# Substitutions in a minibinder against exodeoxyribonuclease VII small subunit

The target was the exodeoxyribonuclease VII small subunit from unclassified Candidatus Saccharibacteria.

Target sequence: MAANQPKSKKNYRQLSAELSEVLDWFDSEEVDLDEAIVKYQEAMKLIEQMEIYLKTAENKIHKISASFSK

Starting binder sequence: MSSEEKLIKFLGRLLGILHKGDVPPEVQLDVIREILNGEDPREVVEEIIEEYIESPETREEFKESAEEIQEALEELAEE

Backbone model:
Amino acid sequence: MAANQPKSKKNYRQLSAELSEVLDWFDSEEVDLDEAIVKYQEAMKLIEQMEIYLKTAENKIHKISASFSK
Amino acid sequence: MSSEEKLIKFLGRLLGILHKGDVPPEVQLDVIREILNGEDPREVVEEIIEEYIESPETREEFKESAEEIQEALEELAEE
């Protein structure tokens, strides 16, 4: 169990909101390649963080459920 | 706009549609990986539509996005 989180750790809702903002950028008409690469990398990193967050939460729920089923 | 610029722009838009559709993050990553590994974007998107997307408007967005990605990939392959 991770008891102490670094400050600035974001919850899933915050990550989702940040991802939405980054991805909204791609709807703009003016897309510079260097900027697009940076934004795309930010989006992929946020998606990875969200996947890790859900995997971690799923594991915690599974341990709780296993405890109750006994 | 170069083929590389089109590709990254359209992949970013596809991610936007996936996120708006509440597609799980793991699946979003798989979609991008499959397309970049050479899977046909239309086939990949059709699987997502069938599993996750009920809205006709959103399904149309996915199909249009896949066509744009396919065109960009074809341009890259011709060079």
């Amino acid at each position: 169990m991770a008891a102490n989180q670094p400050k600035s750790k974001k919850n899933y809702r915050q990550l989702s909101a940040e991802l939405s903002e980054v991805l909204d950028w791609f709807d703009s008409e003016e897309v510079d390649l260097d900027e697009a690469i940076v934004k795309y990398q930010e989006a992929m990193k946020l998606i990875e963080q969200m996947e890790i967050y859900l995997k971690t939460a799923e594991n915690k729920i599974h341990k709780i459920s296993a405890s109750f089923s006994k | 706009m170069s083929s590389e610029e089109k590709l990254i722009k359209f992949l970013g838009r596809l991610l936007g549609i996936l996120h708006k559709g509440d597609v799980p993050p793991e699946v979003q990553l798989d979609v991008i990986r499959e397309i970049l590994n050479g899977e046909d974007p239309r086939e990949v998107v059709e699987e997502i539509i069938e599993e996750y997307i009920e809205s006709p408007e959103t399904r149309e967005e996915f199909k249009e996005s896949a066509e744009e990605i396919q065109e960009a990939l074809e341009e890259l392959a011709e060079e």

All structures and binding outcomes described here were computed, not measured.

## Round 1: E4D/E26L

E4D/E26L was predicted to bind far worse than the starting design, which remained the baseline. Binder Glu4 had grazed target Leu33, while binder Glu26 had rested against the like-charged target Glu51. Leucine would remove that repulsion, so the old contacts did not explain the loss, and the variant could not be placed reliably.

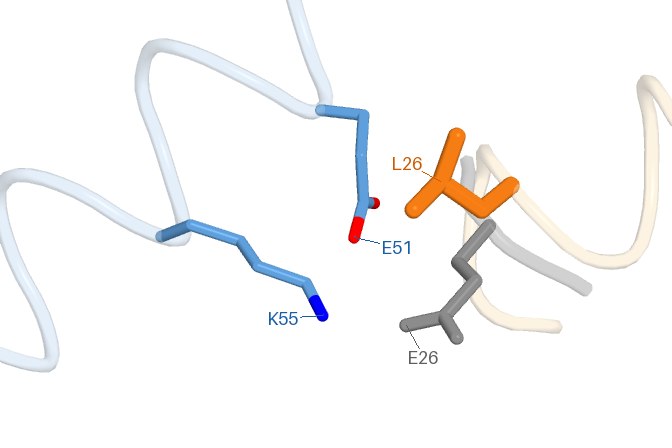
E26L near target Glu51 and Lys55, with the old side chain gray, the new one orange and target residues blue. Dashes in these pictures mark polar contacts in a single prediction; some don't hold up in repeat predictions, and the text doesn't count them.

## Round 2: L11K/L15H

With L11K/L15H, computed binding went down sharply. In the binder's first helix, Leu11 had lain against target Tyr40, and Leu15 against target Leu23, Tyr40 and Ile47. No dependable complex emerged, probably because charged or polar side chains suited this largely hydrophobic surface poorly.

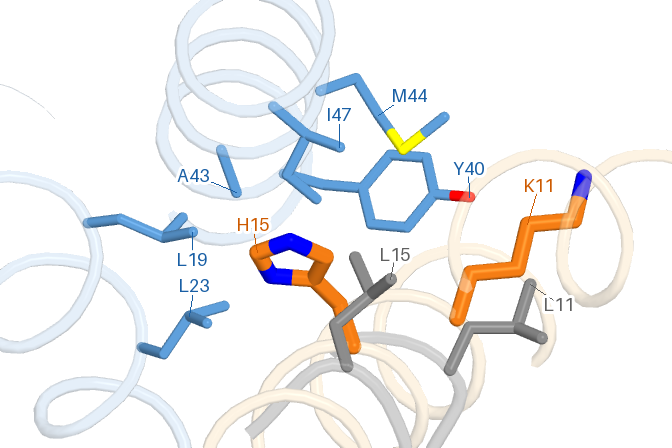
L11K/L15H overlaid on the baseline pose, with target Leu23, Tyr40 and Ile47.

## Round 3: K9R/L29F

K9R/L29F lowered predicted affinity. Binder Lys9 had touched target Val31, and Leu29, in the binder's second helix, had fitted against target Met44, Ile47 and Glu48. Both substitutions kept the general chemistry but added bulk, so crowding was a possible cause, although the variant's placement was uncertain.

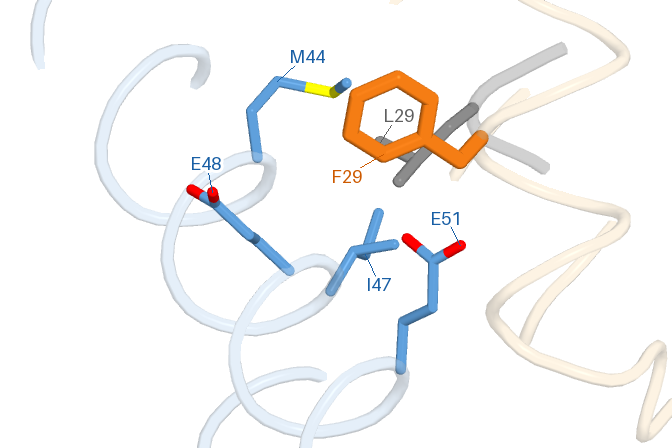
L29F beside target Met44, Ile47, Glu48 and Glu51.

## Round 4: G16K/E47D

G16K/E47D was predicted to improve binding and became the baseline. Gly16, in the binder's first helix, had scarcely reached target Leu23. Lysine lay against that leucine and formed salt bridges with target Asp24 and Asp27, using both its hydrocarbon stem and its charged tip. Binder position 47 had no lasting target contact before or after, making Lys16 the likelier contributor, though it was not tested alone.

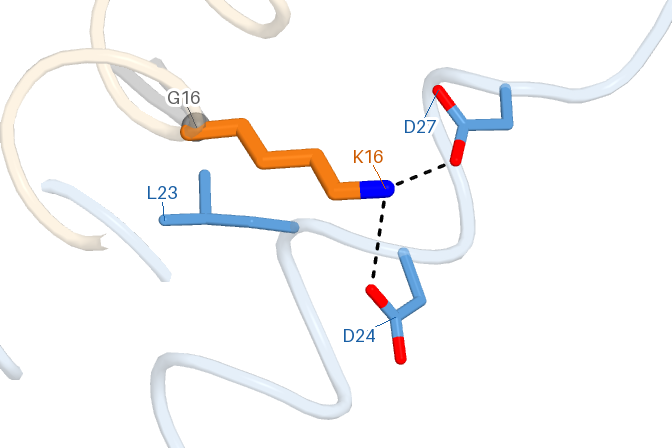
G16K with target Leu23, Asp24 and Asp27.

## Round 5: P25M/L29W

Predicted affinity was much lower with P25M/L29W. In the binder's second helix, Pro25 had nestled against target Met50, Glu51 and Leu54, and Leu29 against target Ile47, Glu48 and Glu51. The variant had no trustworthy bound arrangement. The larger side chains may have kept this helix from seating.

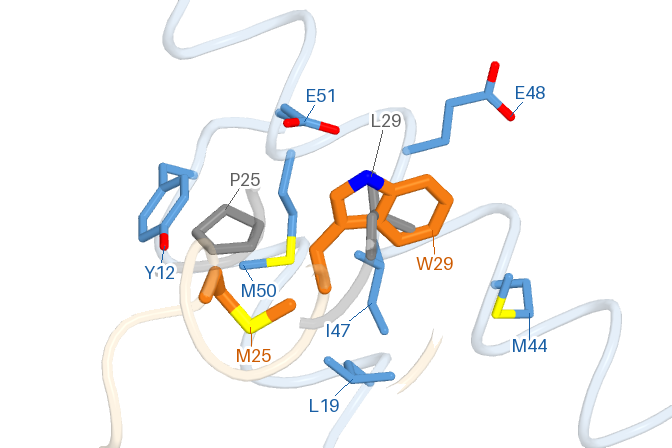
P25M/L29W among target residues including Ile47, Glu48, Met50 and Glu51.

## Round 6: L15Y/L29F

L15Y/L29F was predicted to impair binding severely. Both binder leucines had contacted target Ile47, with Leu15 also reaching target Leu23 and Tyr40. Rigid aromatic rings may have fitted poorly in spaces that suited leucine, but the new complex was too uncertain to show this.

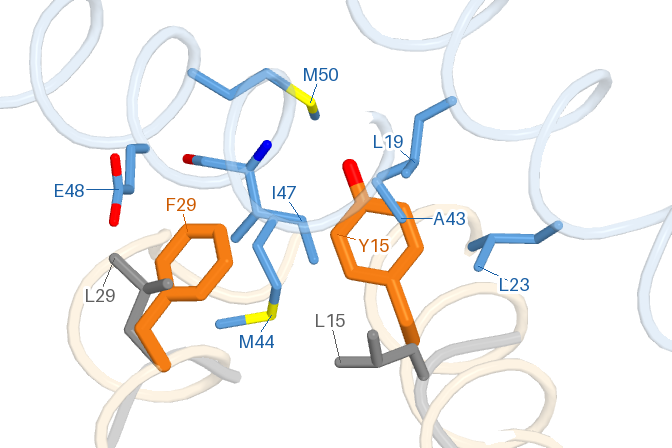
L15Y/L29F superimposed on the baseline pose, with target Leu23, Met44 and Ile47.

## Round 7: R13Q/E26Q

Computed binding went down with R13Q/E26Q. Binder Arg13 had donated a hydrogen bond to the backbone of target Phe26, which the shorter glutamine only brushed. Binder Gln26 stayed against target Glu51, as the glutamate had. The lost hydrogen bond was the more evident explanation.

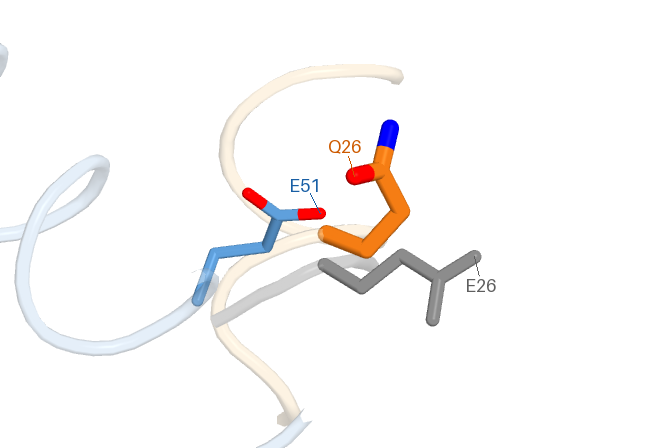
E26Q next to target Glu51.

## Round 8: G12M/I32E

G12M/I32E was predicted to bind better and was carried forward. Binder Gly12 had hardly met target Leu23 and Phe26, whereas methionine packed against both and target Tyr40, apparently filling a hydrophobic gap. Binder Glu32 kept isoleucine's contact with target Met44 and also met Tyr40, forming a hydrogen bond. Either substitution could have helped.

Elsewhere, binder Arg33 gained a salt bridge with target Glu48, binder Leu36 reached target Tyr40, and binder Lys9 shifted from target Val31 to Phe26.

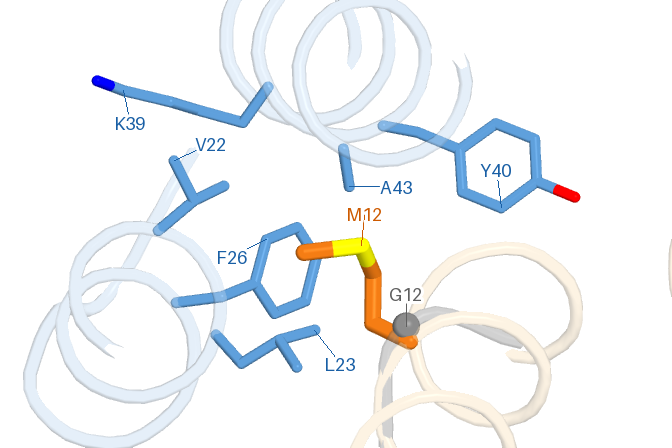
G12M with target residues including Leu23, Phe26 and Tyr40.

## Round 9: E5A/F62I

E5A/F62I raised predicted affinity and joined the baseline. Binder Ala5 touched target Leu33 as glutamate had, but without putting a charge beside it. Position 62, in the binder's fourth helix, stayed off the interface. Binder Lys9 traded its contact with target Phe26 for hydrogen bonds to the backbone of target loop residues Ser28 and Glu29, and binder Met1 reached target Val31. Binder Leu11 and Leu15 lost contact with target Tyr40 and Leu23, respectively. A closer fit to the loop may have helped, though neither substitution was isolated.

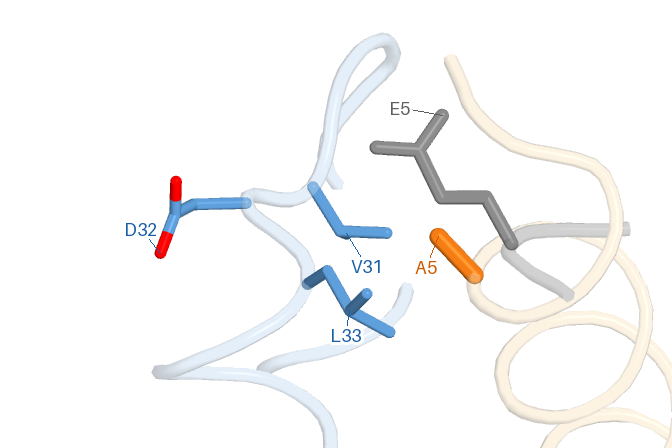
E5A near target Val31, Asp32 and Leu33.

## Round 10: R42E/T58Q

R42E/T58Q was predicted to bind much worse. Neither position, in the binder's third and fourth helices, contacted the target consistently before or after. The interface even gained some packing, including binder Met12 against target Val22, so the contacts did not account for the result.

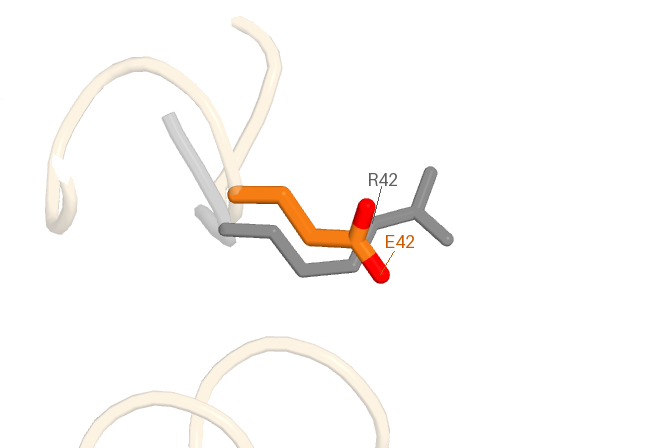
R42E, with no target residue near enough to be drawn.

## Round 11: P25L/L29R

P25L/L29R was predicted to impair binding. Binder Leu25 kept proline's contacts with target Met50 and Glu51 but exchanged Leu54 for Tyr12. Binder Arg29 formed a salt bridge with target Glu51 while giving up leucine's contact with Ile47, and binder His19 lost target Leu23. The new charge pair apparently did not compensate for the altered hydrophobic packing.

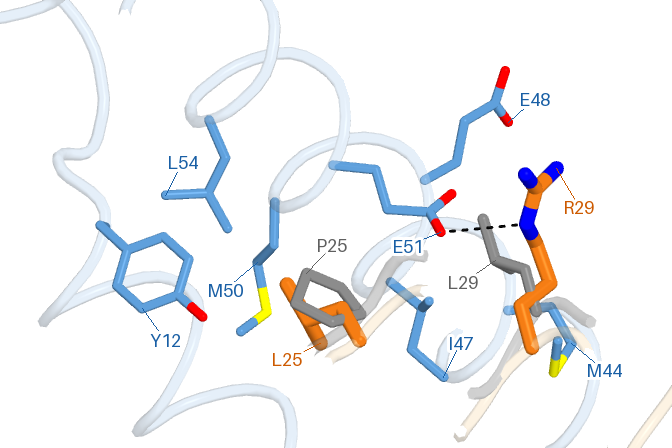
P25L/L29R with target Tyr12, Ile47, Met50, Glu51 and Leu54.

## Round 12: I17A/H19F

Computed binding fell steeply with I17A/H19F. Binder His19 had hydrogen-bonded to target Ser16 and Ser20, including the Ser16 backbone, while resting against target Leu19 and Leu23. Phenylalanine offered a ring without the nitrogens for those bonds, plausibly explaining why no reliable complex was found. Binder Ile17 had lacked a steady target contact but might have supported the fold.

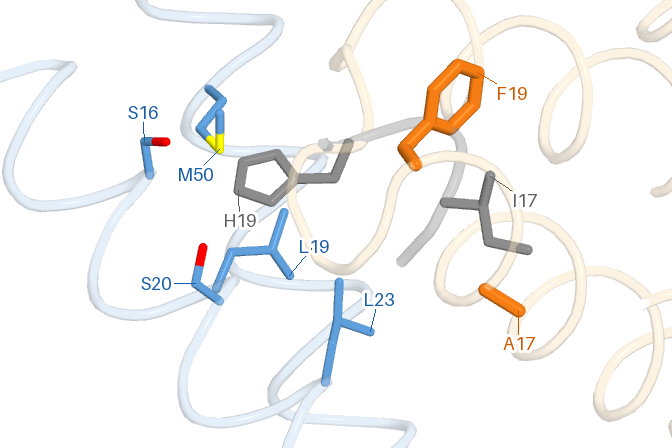
I17A/H19F overlaid on the baseline pose, with target Ser16, Leu19, Ser20 and Leu23.

## Round 13: H19S/L29K

H19S/L29K gave far lower predicted affinity. The variant's position on the target was unresolved. Serine was probably too short to replace binder His19 across target Ser16 and Ser20, while lysine brought a charge to where binder Leu29 had covered target Ile47.

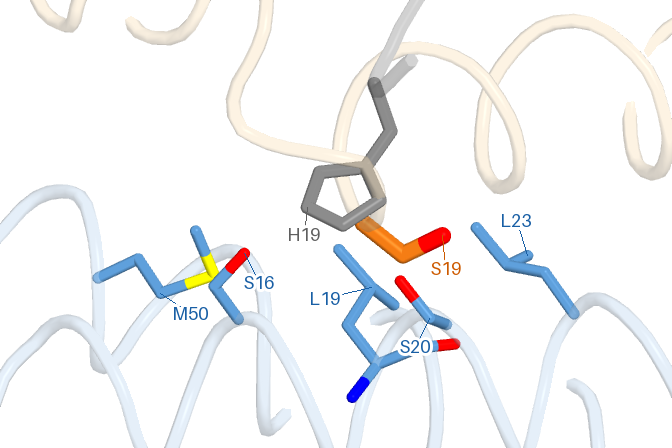
H19S superimposed on the baseline pose, near target Ser16, Leu19 and Ser20.

## Round 14: I8F/K16S

I8F/K16S was predicted to bind far worse. Binder Ser16 still touched target Leu23 but lost lysine's salt bridges to Asp24 and Asp27. Binder Phe8 kept isoleucine's contacts with target Ala36, Ile37 and Tyr40 but met Leu33 instead of Phe26. Binder Lys9 also lost its hydrogen bonds to the target loop, and binder Met1 left target Val31, so both the missing charge and the larger ring may have mattered.

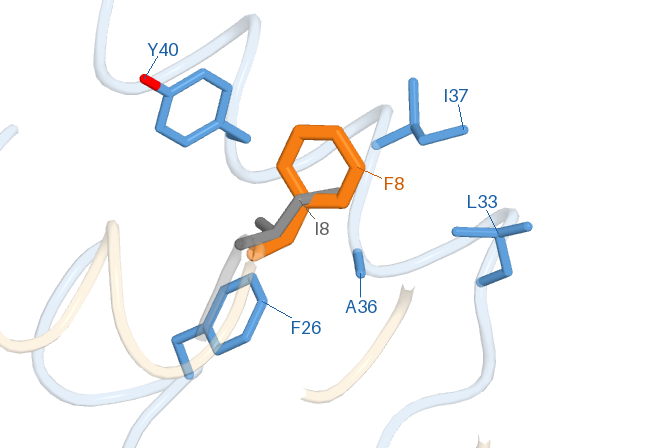
I8F among target Phe26, Leu33, Ala36, Ile37 and Tyr40.

## Round 15: M12V/H19Q

With M12V/H19Q, predicted affinity was lower. Binder Val12 retained methionine's partners, target Leu23, Phe26 and Tyr40. Binder Gln19 touched only target Leu19, losing histidine's hydrogen bonds to the serines. This suggested that polarity alone could not replace the geometry of the histidine ring.

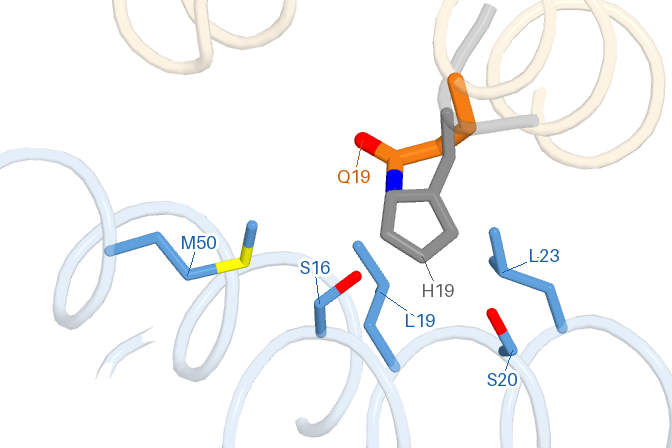
H19Q beside target Ser16, Leu19, Ser20 and Leu23.

## Round 16: K9Y/L29Y

K9Y/L29Y sent computed binding down by a large margin. Binder Tyr9 lay against target Phe26, abandoning lysine's contacts with target Ser28, Glu29 and Val31. Binder Tyr29 kept target Ile47 but swapped Glu51 for Met44. Packing gained elsewhere seemingly could not offset the released loop or the extra bulk at binder position 29.

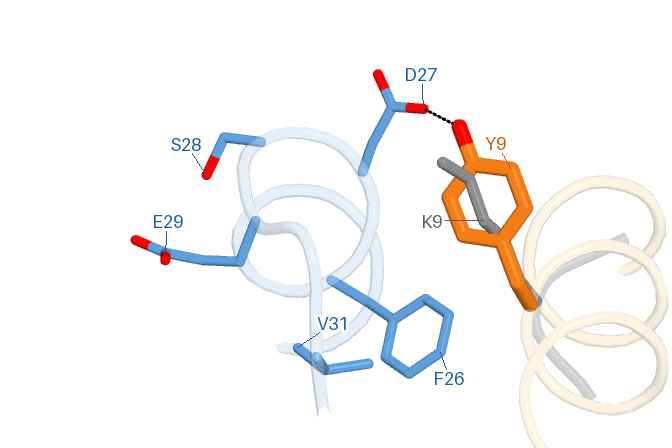
K9Y with target Phe26, Ser28, Glu29 and Val31.

## Round 17: I8V/E26S

I8V/E26S was predicted to bind worse. The smaller binder Val8 held on to target Ala36 and Tyr40 but no longer reached Phe26 or Ile37, and binder Lys9 lost its backbone hydrogen bonds to the target loop. Binder Ser26 settled against target Glu51, which glutamate had only skimmed. An underfilled site at binder position 8 was a plausible cause.

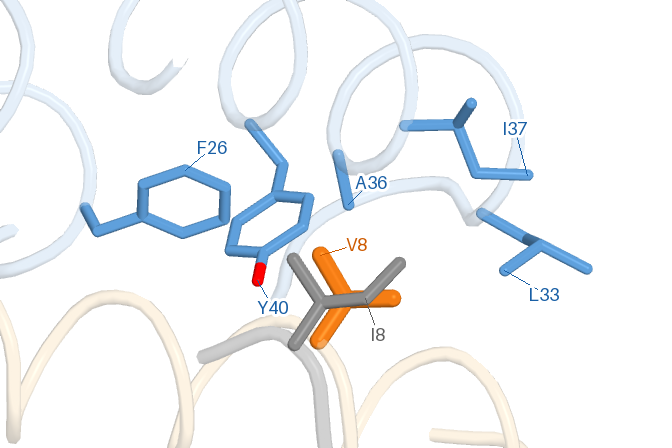
I8V among target Phe26, Leu33, Ala36, Ile37 and Tyr40.

## Final design and target preferences

The best design was the baseline from round 9. It carried E5A/G12M/G16K/I32E/E47D/F62I and was predicted to bind far better than the start, with a confidently modelled interface.

Final binder sequence: MSSEAKLIKFLMRLLKILHKGDVPPEVQLDVEREILNGEDPREVVEDIIEEYIESPETREEIKESAEEIQEALEELAEE

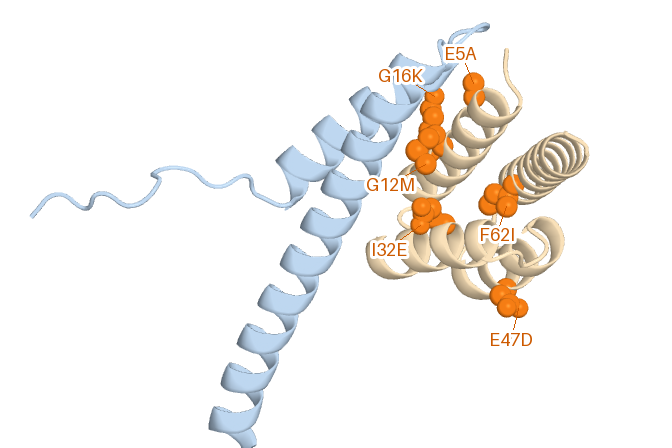
The final complex, with the target pale blue, the binder pale orange and side chains that differ from the start as orange spheres.

The predictions favored a first binder helix with a hydrophobic center and polar contacts on either side. Binder Ile8 and Met12 supplied nonaromatic packing against target Phe26 and Tyr40, with Ala5 beside target Leu33. The preferred polar residues were lysine at binder position 9 for the target loop backbone, lysine at 16 for target Asp24 and Asp27, and histidine at 19 for target Ser16 and Ser20. On the second helix, the predictions favored compact Pro25 against target Met50 and Leu54, Leu29 against target Ile47, and a hydrogen-bond acceptor such as Glu32 for target Tyr40.

Because substitutions came in pairs, these preferences were inferences. The predictions argued against aromatic or positively charged residues at binder position 29, larger residues at 25, resizing Ile8, making Leu11 and Leu15 polar, and replacing Lys9, Lys16 or His19.